User: The target is an SCP2 domain-containing protein, from a family whose domains typically bind lipids. The binder is a nanobody, numbered sequentially along the chain shown here.
Target sequence: MAVSSPKEFMETVLPGKLLPEKLAGLDLTLQFSITGEKGGEWVLIIKDNKAEIKAGTVENPKITLKMKDEDYLKLVNGELSGQKAFMSGKLKFKGDMNTGIKLQKLGII
Starting nanobody sequence: EVQLVESGGGTVQPGGSLRLSCEVSGTGIRILVMGWDRQAPGKQRELVATISSDGITRYADSVKGRFAISRDKDKNTVYLEMNNLKPEDTAVYYCDVMILYIRRKEFDSSWGQGTQVTVSS

Predicted structure:
Amino acid sequence: MAVSSPKEFMETVLPGKLLPEKLAGLDLTLQFSITGEKGGEWVLIIKDNKAEIKAGTVENPKITLKMKDEDYLKLVNGELSGQKAFMSGKLKFKGDMNTGIKLQKLGII
Amino acid sequence: EVQLVESGGGTVQPGGSLRLSCEVSGTGIRILVMGWDRQAPGKQRELVATISSDGITRYADSVKGRFAISRDKDKNTVYLEMNNLKPEDTAVYYCDVMILYIRRKEFDSSWGQGTQVTVSS
């Protein structure tokens, strides 16, 4: 079902994508910075095969993802591929390349 | 470390033209995407145009048909030709790049200090 806002995705959809068996080997803190009127800041913490998503920011995150709210909605609703978003500059990612690939496989990006 | 040098901003009358340029330098990097963002007073920063390493261009709807992005791969320089400028185009324009640090296999993005474009009579 398509979501209507980044907040809806972060709070109601994304938790269901973060099943413990899929989190093995991940230890990260990812800062989402979504701009626009429906945007906001969220932090995803994955540690010990558990994930937590909360609103807010962390100081000096080593992994960040930045997108405009409209583009993020297209991404999470399957209307814009992560690869196309990245190569077009709509998705700005800072962090380890292999971690970026794992996040893509999880459906986070 | 990556350095970006923007130039070409200024003040023009409506209907005028400007050409922005941005030279990117750095050691051990591969430039994946180059582009331009802008931020007008009191507004959020918005994407204006991008060009990928394989030459695919994309534009914001508000500038399609008026702006053209191009790059010089030999100099790692990106240009923005801005034609038929309108007062709504007044903003600080930022060159930005998406890069890969080759040895440590890390993605990053960098942008410059910005160059002011003012469209007024």
What does the target site look like, and how does the starting design meet it?

Expert: Everything here, from structures to binding outcomes, is computed; none of it has been measured in a laboratory. The target site combines greasy side chains (Phe86, Met87, Phe93, Met97) with two positively charged lysines, Lys92 and Lys94, and exposed backbone around Gly36 and from Ser88 to Leu91. In the starting model, binder Leu32 and Val33 in CDR1 cover target Phe86 and Met87. Binder Thr50 in CDR2 hydrogen-bonds to the backbone of target Ser88. In CDR3, binder Phe107 packs among target Phe86, Phe93 and Met97, while Asp96 forms a salt bridge with target Lys92. This design is the first incumbent.

User: The first candidate carries p.Ser52Pro in CDR2 and p.Glu106Asp in CDR3. How does it compare?

Expert: It is a poorer predicted binder, so the starting design stays the incumbent. Binder Ser52 only grazes target Met87, while Glu106 packs against target Gly95. The candidate gives no dependable pose, so its new contacts can't be read. Aspartate keeps the charge but is shorter, which may weaken the reach to Gly95; proline's share is unknown.

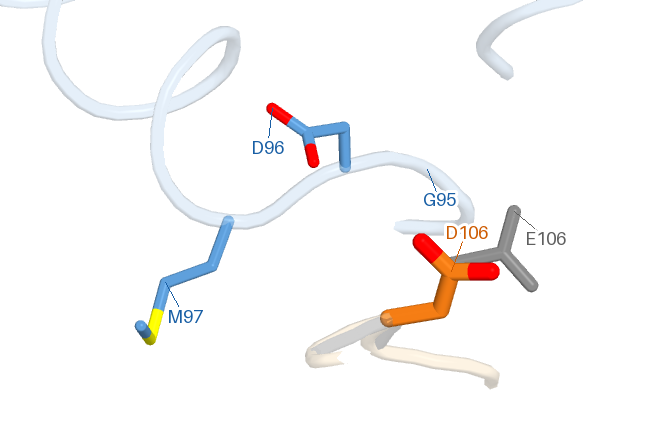
p.Glu106Asp near target Gly95, Asp96 and Met97, with the old side chain in gray, the new one in orange and target residues in blue. Throughout, dashed lines are the polar contacts of just the one model drawn; the text goes by what most predictions agree on, which may be fewer bonds.

User: Next come p.Ser52Gly in CDR2 and p.Met98Gln and p.Ile99Val in CDR3, all together.

Expert: This candidate shows a large predicted gain and becomes the incumbent. Binder Met98 packs on target Phe86 and Lys92; Gln98 keeps the Phe86 contact and adds a side-chain hydrogen bond to that residue's backbone. Neither Gly52 nor Val99 makes a steady contact. The polar amide plausibly suits the exposed backbone here, but the three substitutions aren't separated.

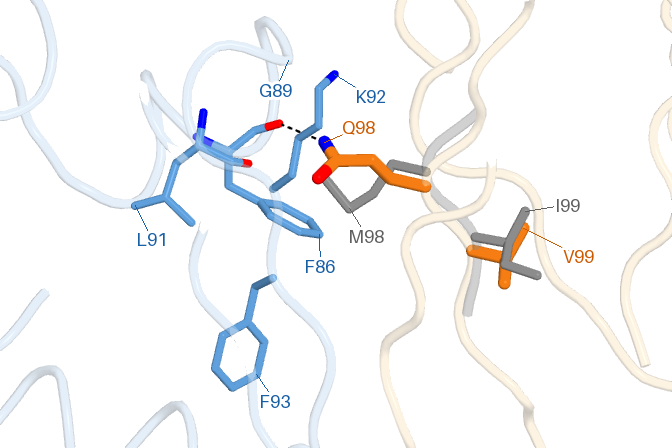
p.Met98Gln and p.Ile99Val near target Phe86, Gly89, Leu91, Lys92 and Phe93.

User: On that new incumbent, what do p.Gln98Arg and p.Asp108Ala do, both in CDR3?

Expert: The modelled interaction gets weaker, and the incumbent stays. Arg98 hydrogen-bonds to the backbone of target Phe86 and Met87, but its positive charge lies close to target Lys92, a likely source of repulsion. Ala108 still packs on target Lys94, though without aspartate's negative charge. Elsewhere, binder Leu32 loses Phe86, and the hydrogen bonds from Gln44 and Thr50 disappear.

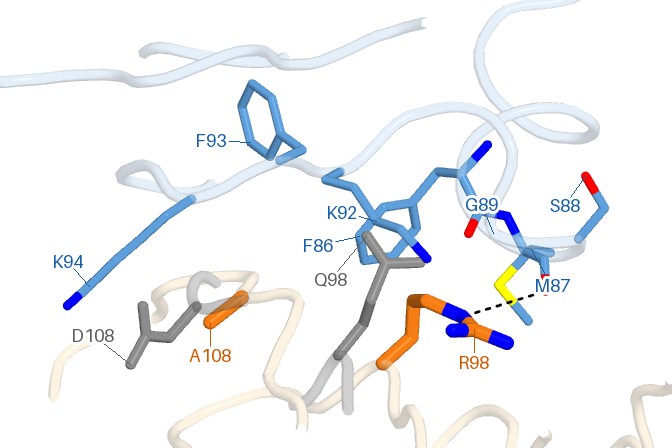
p.Gln98Arg and p.Asp108Ala near target Phe86, Met87, Ser88, Gly89, Lys92, Phe93 and Lys94.

User: And p.Leu32Asp in CDR1 with p.Leu100Val in CDR3?

Expert: A large predicted loss follows, so the incumbent is kept. Binder Leu32 packs on target Phe86, whereas Asp32 touches Phe86 and Met87 only lightly. Val100 still packs on target Met97, as Leu100 does. A charged side chain is probably a poor match for the greasy Phe86 and Met87, though the pair doesn't isolate that effect.

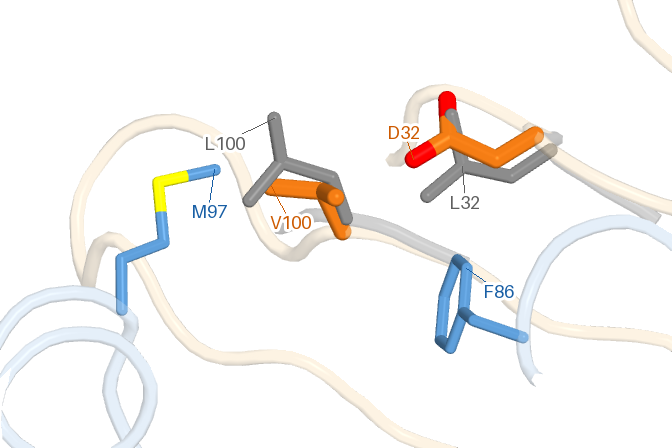
p.Leu32Asp and p.Leu100Val near target Phe86 and Met97.

User: Now a single substitution in CDR3, p.Asp108Glu. The charge is the same, but the side chain is longer.

Expert: It makes a poorer predicted binder, and the incumbent stands. Both Asp108 and Glu108 pack on target Lys94, and neighboring Ser109 even gains contacts with target Lys92 and Phe93. The listed contacts therefore don't explain the loss. Since charge is unchanged, the extra length is a reasonable suspect.

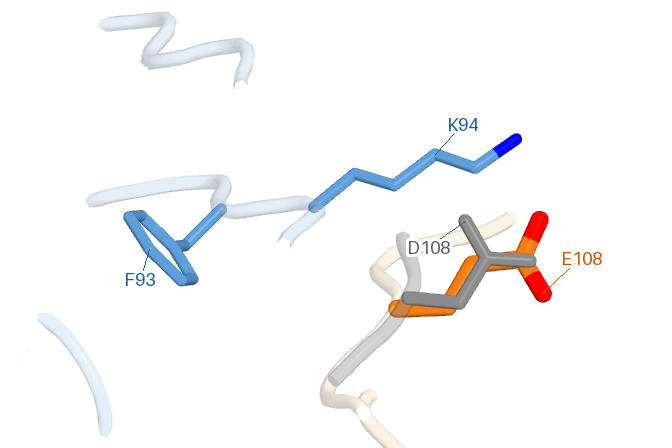
p.Asp108Glu near target Phe93 and Lys94.

User: What about p.Leu32Asp and p.Val33Pro in CDR1, combined with p.Phe107Tyr in CDR3?

Expert: This is a far poorer predicted binder, and the incumbent remains. The substitutions affect three hydrophobic contacts: Leu32 on target Phe86, Val33 on target Met87, and Phe107 on target Phe86, Phe93 and Met97. No reliable pose emerges to show what replaces them. Adding charge and polarity to this greasy area is a likely problem, but the blame can't be divided.

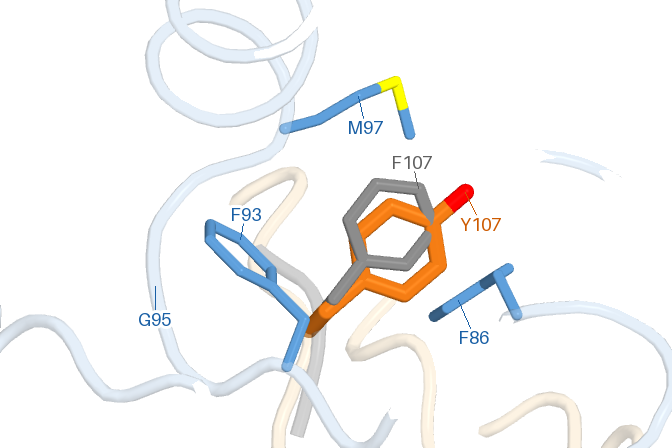
p.Phe107Tyr near target Phe86, Phe93, Gly95 and Met97.

User: Another CDR3 combination is p.Leu100Tyr, p.Phe107Met and p.Asp108Thr.

Expert: The predicted loss is large, leaving the incumbent in place. Before the change, Leu100 packs on target Met97, Phe107 fills the patch formed by Phe86, Phe93 and Met97, and Asp108 lies against target Lys94. The model finds no trustworthy pose for the candidate. Threonine removes a negative charge beside a lysine, which may contribute, but all three substitutions are open to suspicion.

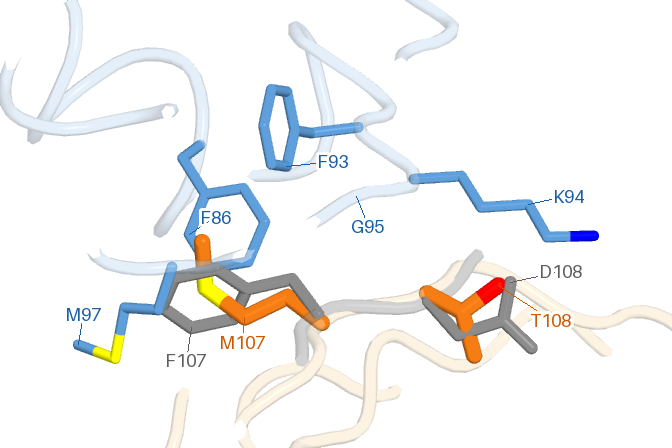
p.Phe107Met and p.Asp108Thr near target Phe86, Phe93, Lys94, Gly95 and Met97.

User: How does p.Leu32Ile in CDR1 with p.Thr50Asn in CDR2 fare?

Expert: It is predicted to bind about as well as the incumbent, which is retained. Ile32 packs on target Met87 instead of Phe86. Asn50 keeps the side-chain hydrogen bond to the backbone of target Ser88 but loses the packing there. Both replacements preserve the general character of the originals, which may be why little changes.

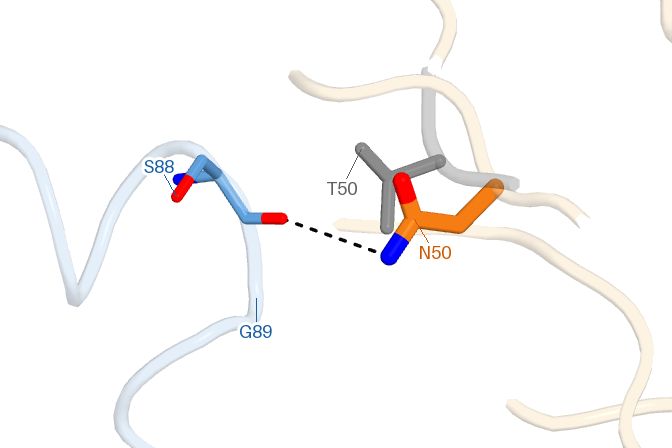
p.Thr50Asn near target Ser88 and Gly89.

User: Then p.Arg58Asn on its own, at the edge of CDR2.

Expert: This is a better predicted binder and the new incumbent. Arg58 packs on target Ser88, while the shorter Asn58 barely reaches it. Binder Gln98 gains a hydrogen bond to the backbone of target Phe93, although the contacts don't establish why the prediction improves. They do suggest that the arginine's packing is dispensable.

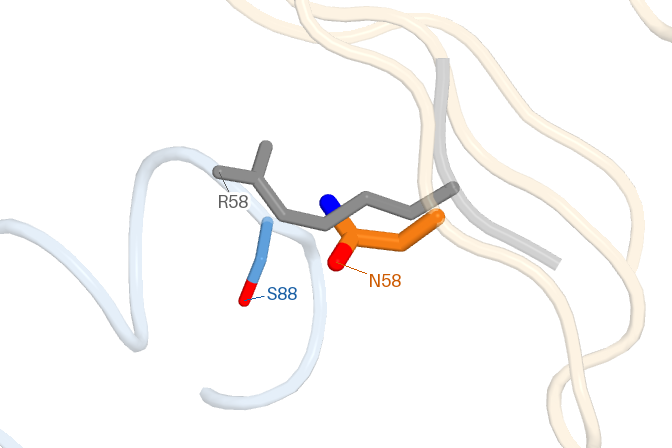
p.Arg58Asn near target Ser88.

User: With Asn58 in place, what happens with p.Ser53Asp in CDR2 and p.Asp96Ile in CDR3?

Expert: The modelled interaction becomes much weaker, and the incumbent holds. Ser53 has only a light contact with target Met87, but Asp96 forms a salt bridge with target Lys92. Isoleucine has no charge with which to maintain that pairing, a probable part of the loss. The candidate's own pose is too uncertain to interpret, and Asp53 may also matter.

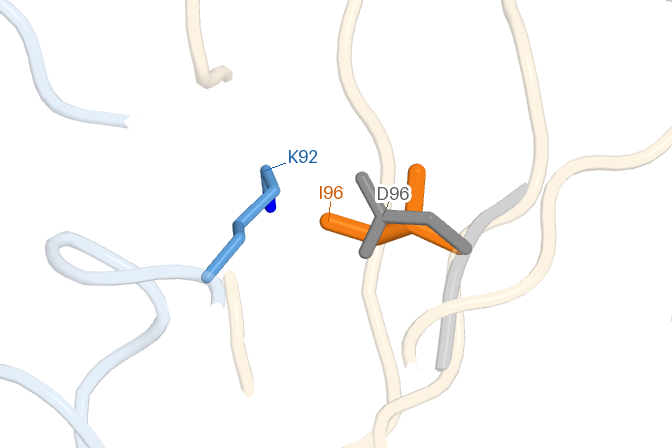
p.Asp96Ile, laid onto the earlier design's pose, near target Lys92.

User: Consider p.Leu32Ala, p.Ser53Asp and p.Gln98Met, spanning all three CDRs.

Expert: It is a much poorer predicted binder, so nothing is carried forward. Ala32 still packs on target Phe86, and Asp53 touches target Met87 as lightly as Ser53 does. The clearest change is at position 98: Gln98 hydrogen-bonds to the backbone of target Phe86, Leu91 and Phe93, while Met98 only packs on Phe86 and Lys92. Methionine's nonpolar side chain can't replace those bonds, though the other substitutions may add to the loss.

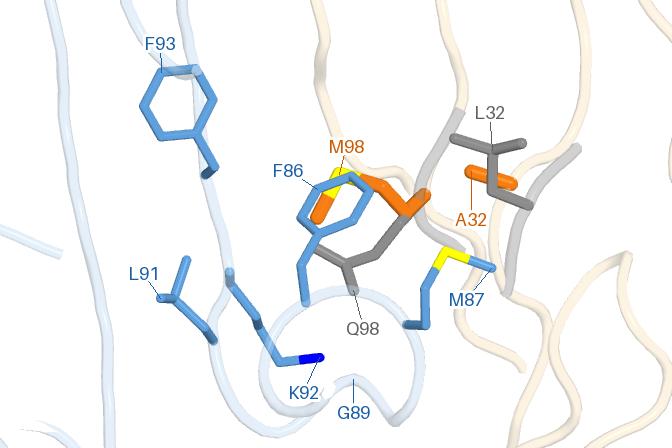
p.Gln98Met and p.Leu32Ala near target Phe86, Met87, Gly89, Leu91, Lys92 and Phe93.

User: What if p.Leu32Phe in CDR1 joins p.Gln98Arg and p.Glu106Tyr in CDR3?

Expert: There is essentially no predicted change, and the incumbent stays. Phe32 packs on both target Phe86 and Met87, and Tyr106 extends its packing to target Lys94. Arg98, however, hydrogen-bonds only to the backbone of target Gly89 and sits near the like-charged Lys92. The broader packing may offset what arginine costs, but the combination can't prove it.

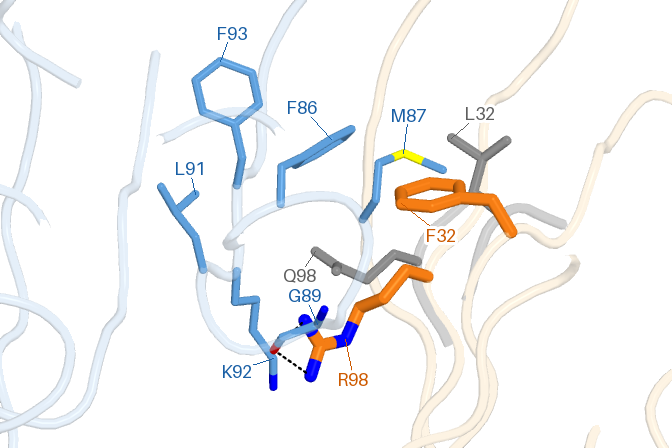
p.Gln98Arg and p.Leu32Phe near target Phe86, Met87, Gly89, Leu91, Lys92 and Phe93.

User: Now p.Leu100Asn alone, in CDR3.

Expert: This brings a predicted loss, and the incumbent is unchanged. Leu100 packs on target Met97, but Asn100 makes only slight contact with it. Polar asparagine is probably a weaker partner for that greasy methionine, and here no other substitution clouds the comparison.

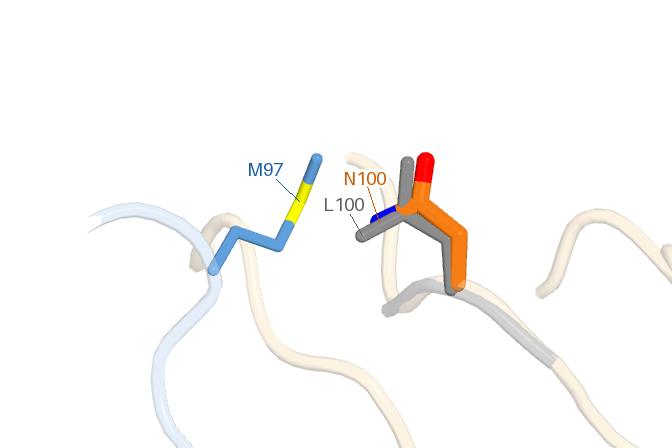
p.Leu100Asn near target Met97.

User: And p.Leu32Gly in CDR1 with p.Gln98Lys in CDR3?

Expert: The candidate is a far poorer predicted binder; the incumbent survives. Leu32 covers target Phe86, while Gln98 packs there and hydrogen-bonds to the backbone of target Phe86, Leu91 and Phe93. With no credible pose, the replacement contacts are unknown. Glycine has no side chain to cover Phe86, and lysine brings positive charge toward Lys92, so either could contribute.

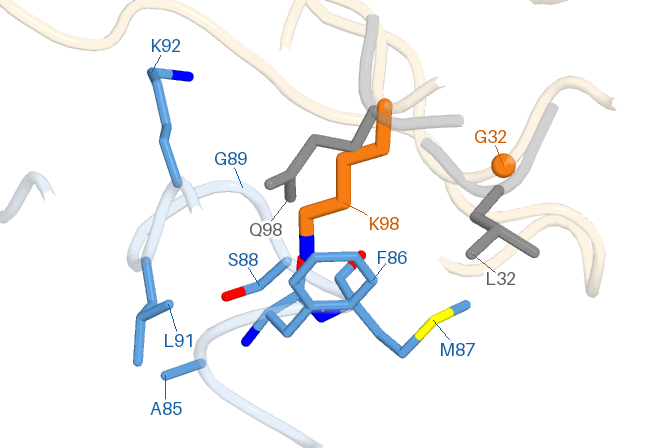
p.Gln98Lys and p.Leu32Gly, laid onto the earlier design's pose, near target Ala85, Phe86, Met87, Ser88, Gly89, Leu91 and Lys92.

User: Three neighbors in CDR3 change next: p.Phe107Tyr, p.Asp108Phe and p.Ser109Asn.

Expert: Together they give a poorer predicted binder, and the incumbent stays. Tyr107 retains every listed Phe107 contact: packing on target Phe86, Phe93 and Met97, plus the backbone hydrogen bond with Gly95. Phe108 packs on target Lys94 and Asn109 on target Lys92, both firmer than before. The contacts thus don't account for the loss, though removing Asp108's negative charge near lysines may play a part.

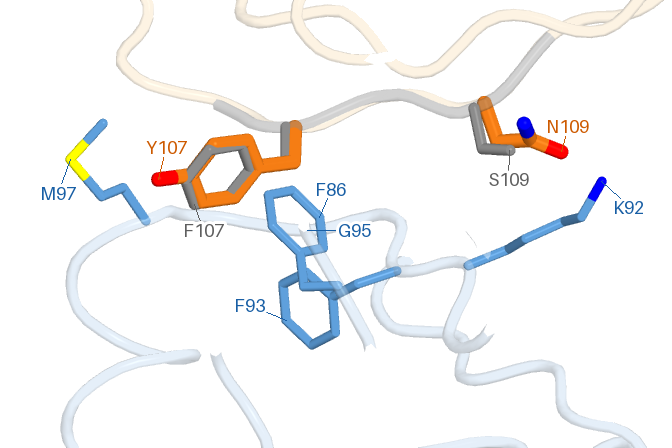
p.Phe107Tyr and p.Ser109Asn near target Phe86, Lys92, Phe93, Gly95 and Met97.

User: What do p.Gln98Asn and p.Phe107Leu do together, also in CDR3?

Expert: They produce a predicted gain, and the candidate takes over as incumbent. Asn98 still packs on target Phe86 and hydrogen-bonds to the backbone of Phe86 and Leu91, though not Phe93. Leu107 keeps all of Phe107's listed contacts. Binder Lys105 also gains packing on target Met97, while Asp37 loses its salt bridge with target Lys92. Both replacements are smaller but keep the original polar or greasy character, which may help them fit; their separate effects are unknown.

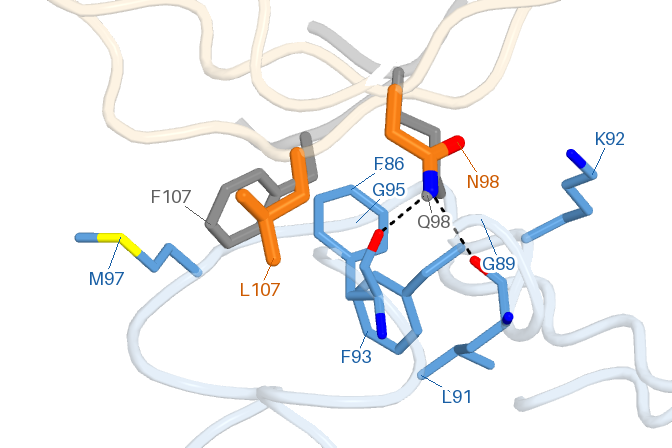
p.Phe107Leu and p.Gln98Asn near target Phe86, Gly89, Leu91, Lys92, Phe93, Gly95 and Met97.

User: From that incumbent, try p.Arg30Ile in CDR1 with p.Leu107Phe and p.Asp108Leu in CDR3.

Expert: The modelled interaction weakens, so the incumbent is kept. Position 30 has no steady target contact before or after, and Phe107 makes the same listed contacts as Leu107. Asp108, however, forms a salt bridge with target Lys94 in the incumbent, while Leu108 can only pack there. Losing that charge pair is the likeliest visible cause, though not an isolated one.

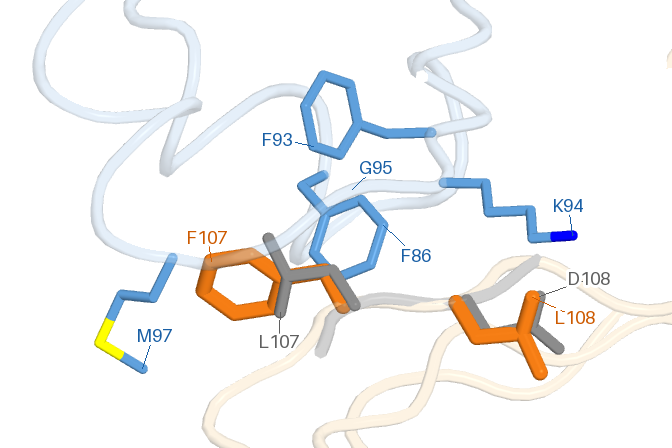
p.Leu107Phe and p.Asp108Leu near target Phe86, Phe93, Lys94, Gly95 and Met97.

User: How about p.Val33Asn in CDR1 and p.Arg104Met in CDR3?

Expert: This is a poorer predicted binder, despite some added contacts, and the incumbent stays. Val33 packs on target Met87 and Ser88; Asn33 also packs on Gly89 and hydrogen-bonds to the backbone of Met87 and Ser88. Met104 loses Arg104's light touch on target Asp96. Binder Glu106 now lies close to that aspartate, and their like charges may offset some of the gains.

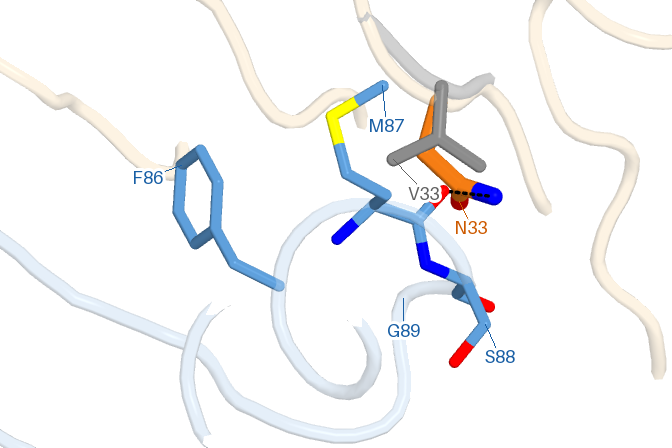
p.Val33Asn near target Phe86, Met87, Ser88 and Gly89.

User: And p.Asn98Tyr with p.Lys105His, both in CDR3?

Expert: A large predicted loss results, and the incumbent remains. Asn98 packs on target Phe86 and hydrogen-bonds to the backbone of Phe86 and Leu91. Lys105 packs on target Met97 and shares a backbone-to-backbone hydrogen bond with it. The candidate's pose is too unsure to show which contacts survive. Tyrosine's much greater bulk may not fit where asparagine does, but histidine could be involved too.

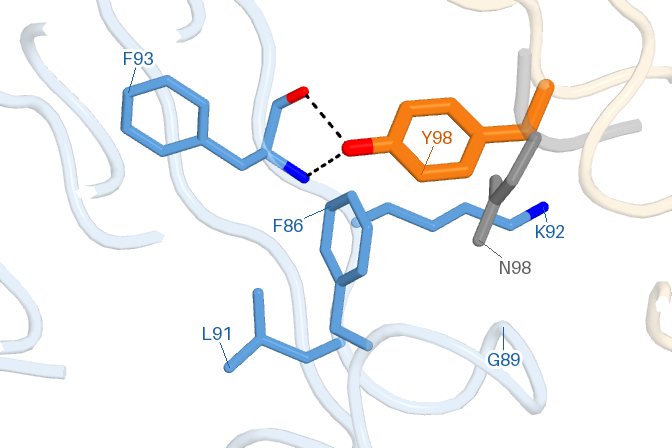
p.Asn98Tyr near target Phe86, Gly89, Leu91, Lys92 and Phe93.

User: Which design is the overall best, and how does it differ from the start?

Expert: The best is the incumbent carrying Asn98 and Leu107. Relative to the start, it has p.Ser52Gly, p.Arg58Asn, p.Met98Asn, p.Ile99Val and p.Phe107Leu, and it is a far better predicted binder.
Final nanobody sequence: EVQLVESGGGTVQPGGSLRLSCEVSGTGIRILVMGWDRQAPGKQRELVATIGSDGITNYADSVKGRFAISRDKDKNTVYLEMNNLKPEDTAVYYCDVNVLYIRRKELDSSWGQGTQVTVSS

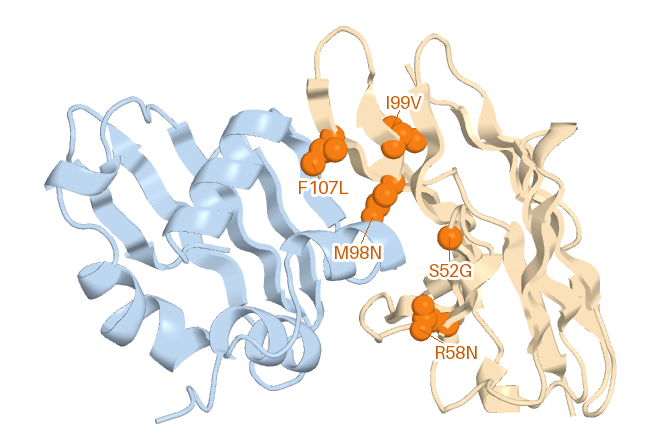
The whole final complex, with the target in pale blue, the binder in pale orange and side chains that differ from the start as orange spheres.

User: So what does this target want from a binder?

Expert: The predictions favor a greasy core with well-placed polar and negative groups around it. At binder position 32, a sizeable hydrophobic side chain suits target Phe86 and Met87: leucine stays, and isoleucine and phenylalanine hold level in combinations, while candidates with aspartate, alanine or glycine fall far behind. Valine remains the best choice seen at 33. Leucine at 100 has firmer support, because asparagine alone weakens the prediction. At 107, leucine or phenylalanine can cover Phe86, Phe93 and Met97, with leucine present in the best design.

Position 98 favors a compact, uncharged polar side chain that hydrogen-bonds to the target's backbone. Asparagine and glutamine appear in the improved designs; arginine, lysine, methionine and tyrosine never improve on the incumbent, though always alongside other substitutions. Near target Lys92 and Lys94, the predictions favor keeping aspartate at 96 and 108. At 108, even glutamate alone is worse, so negative charge isn't sufficient. Thr50 anchors to the backbone of Ser88, although asparagine may serve as well. Position 58 doesn't need arginine: asparagine alone does better.

The things to avoid are charge against the Phe86 and Met87 patch, extra positive charge near Lys92, and the loss of aspartate beside the lysines. More contacts don't guarantee a better prediction, and where substitutions arrive together, their individual effects remain open.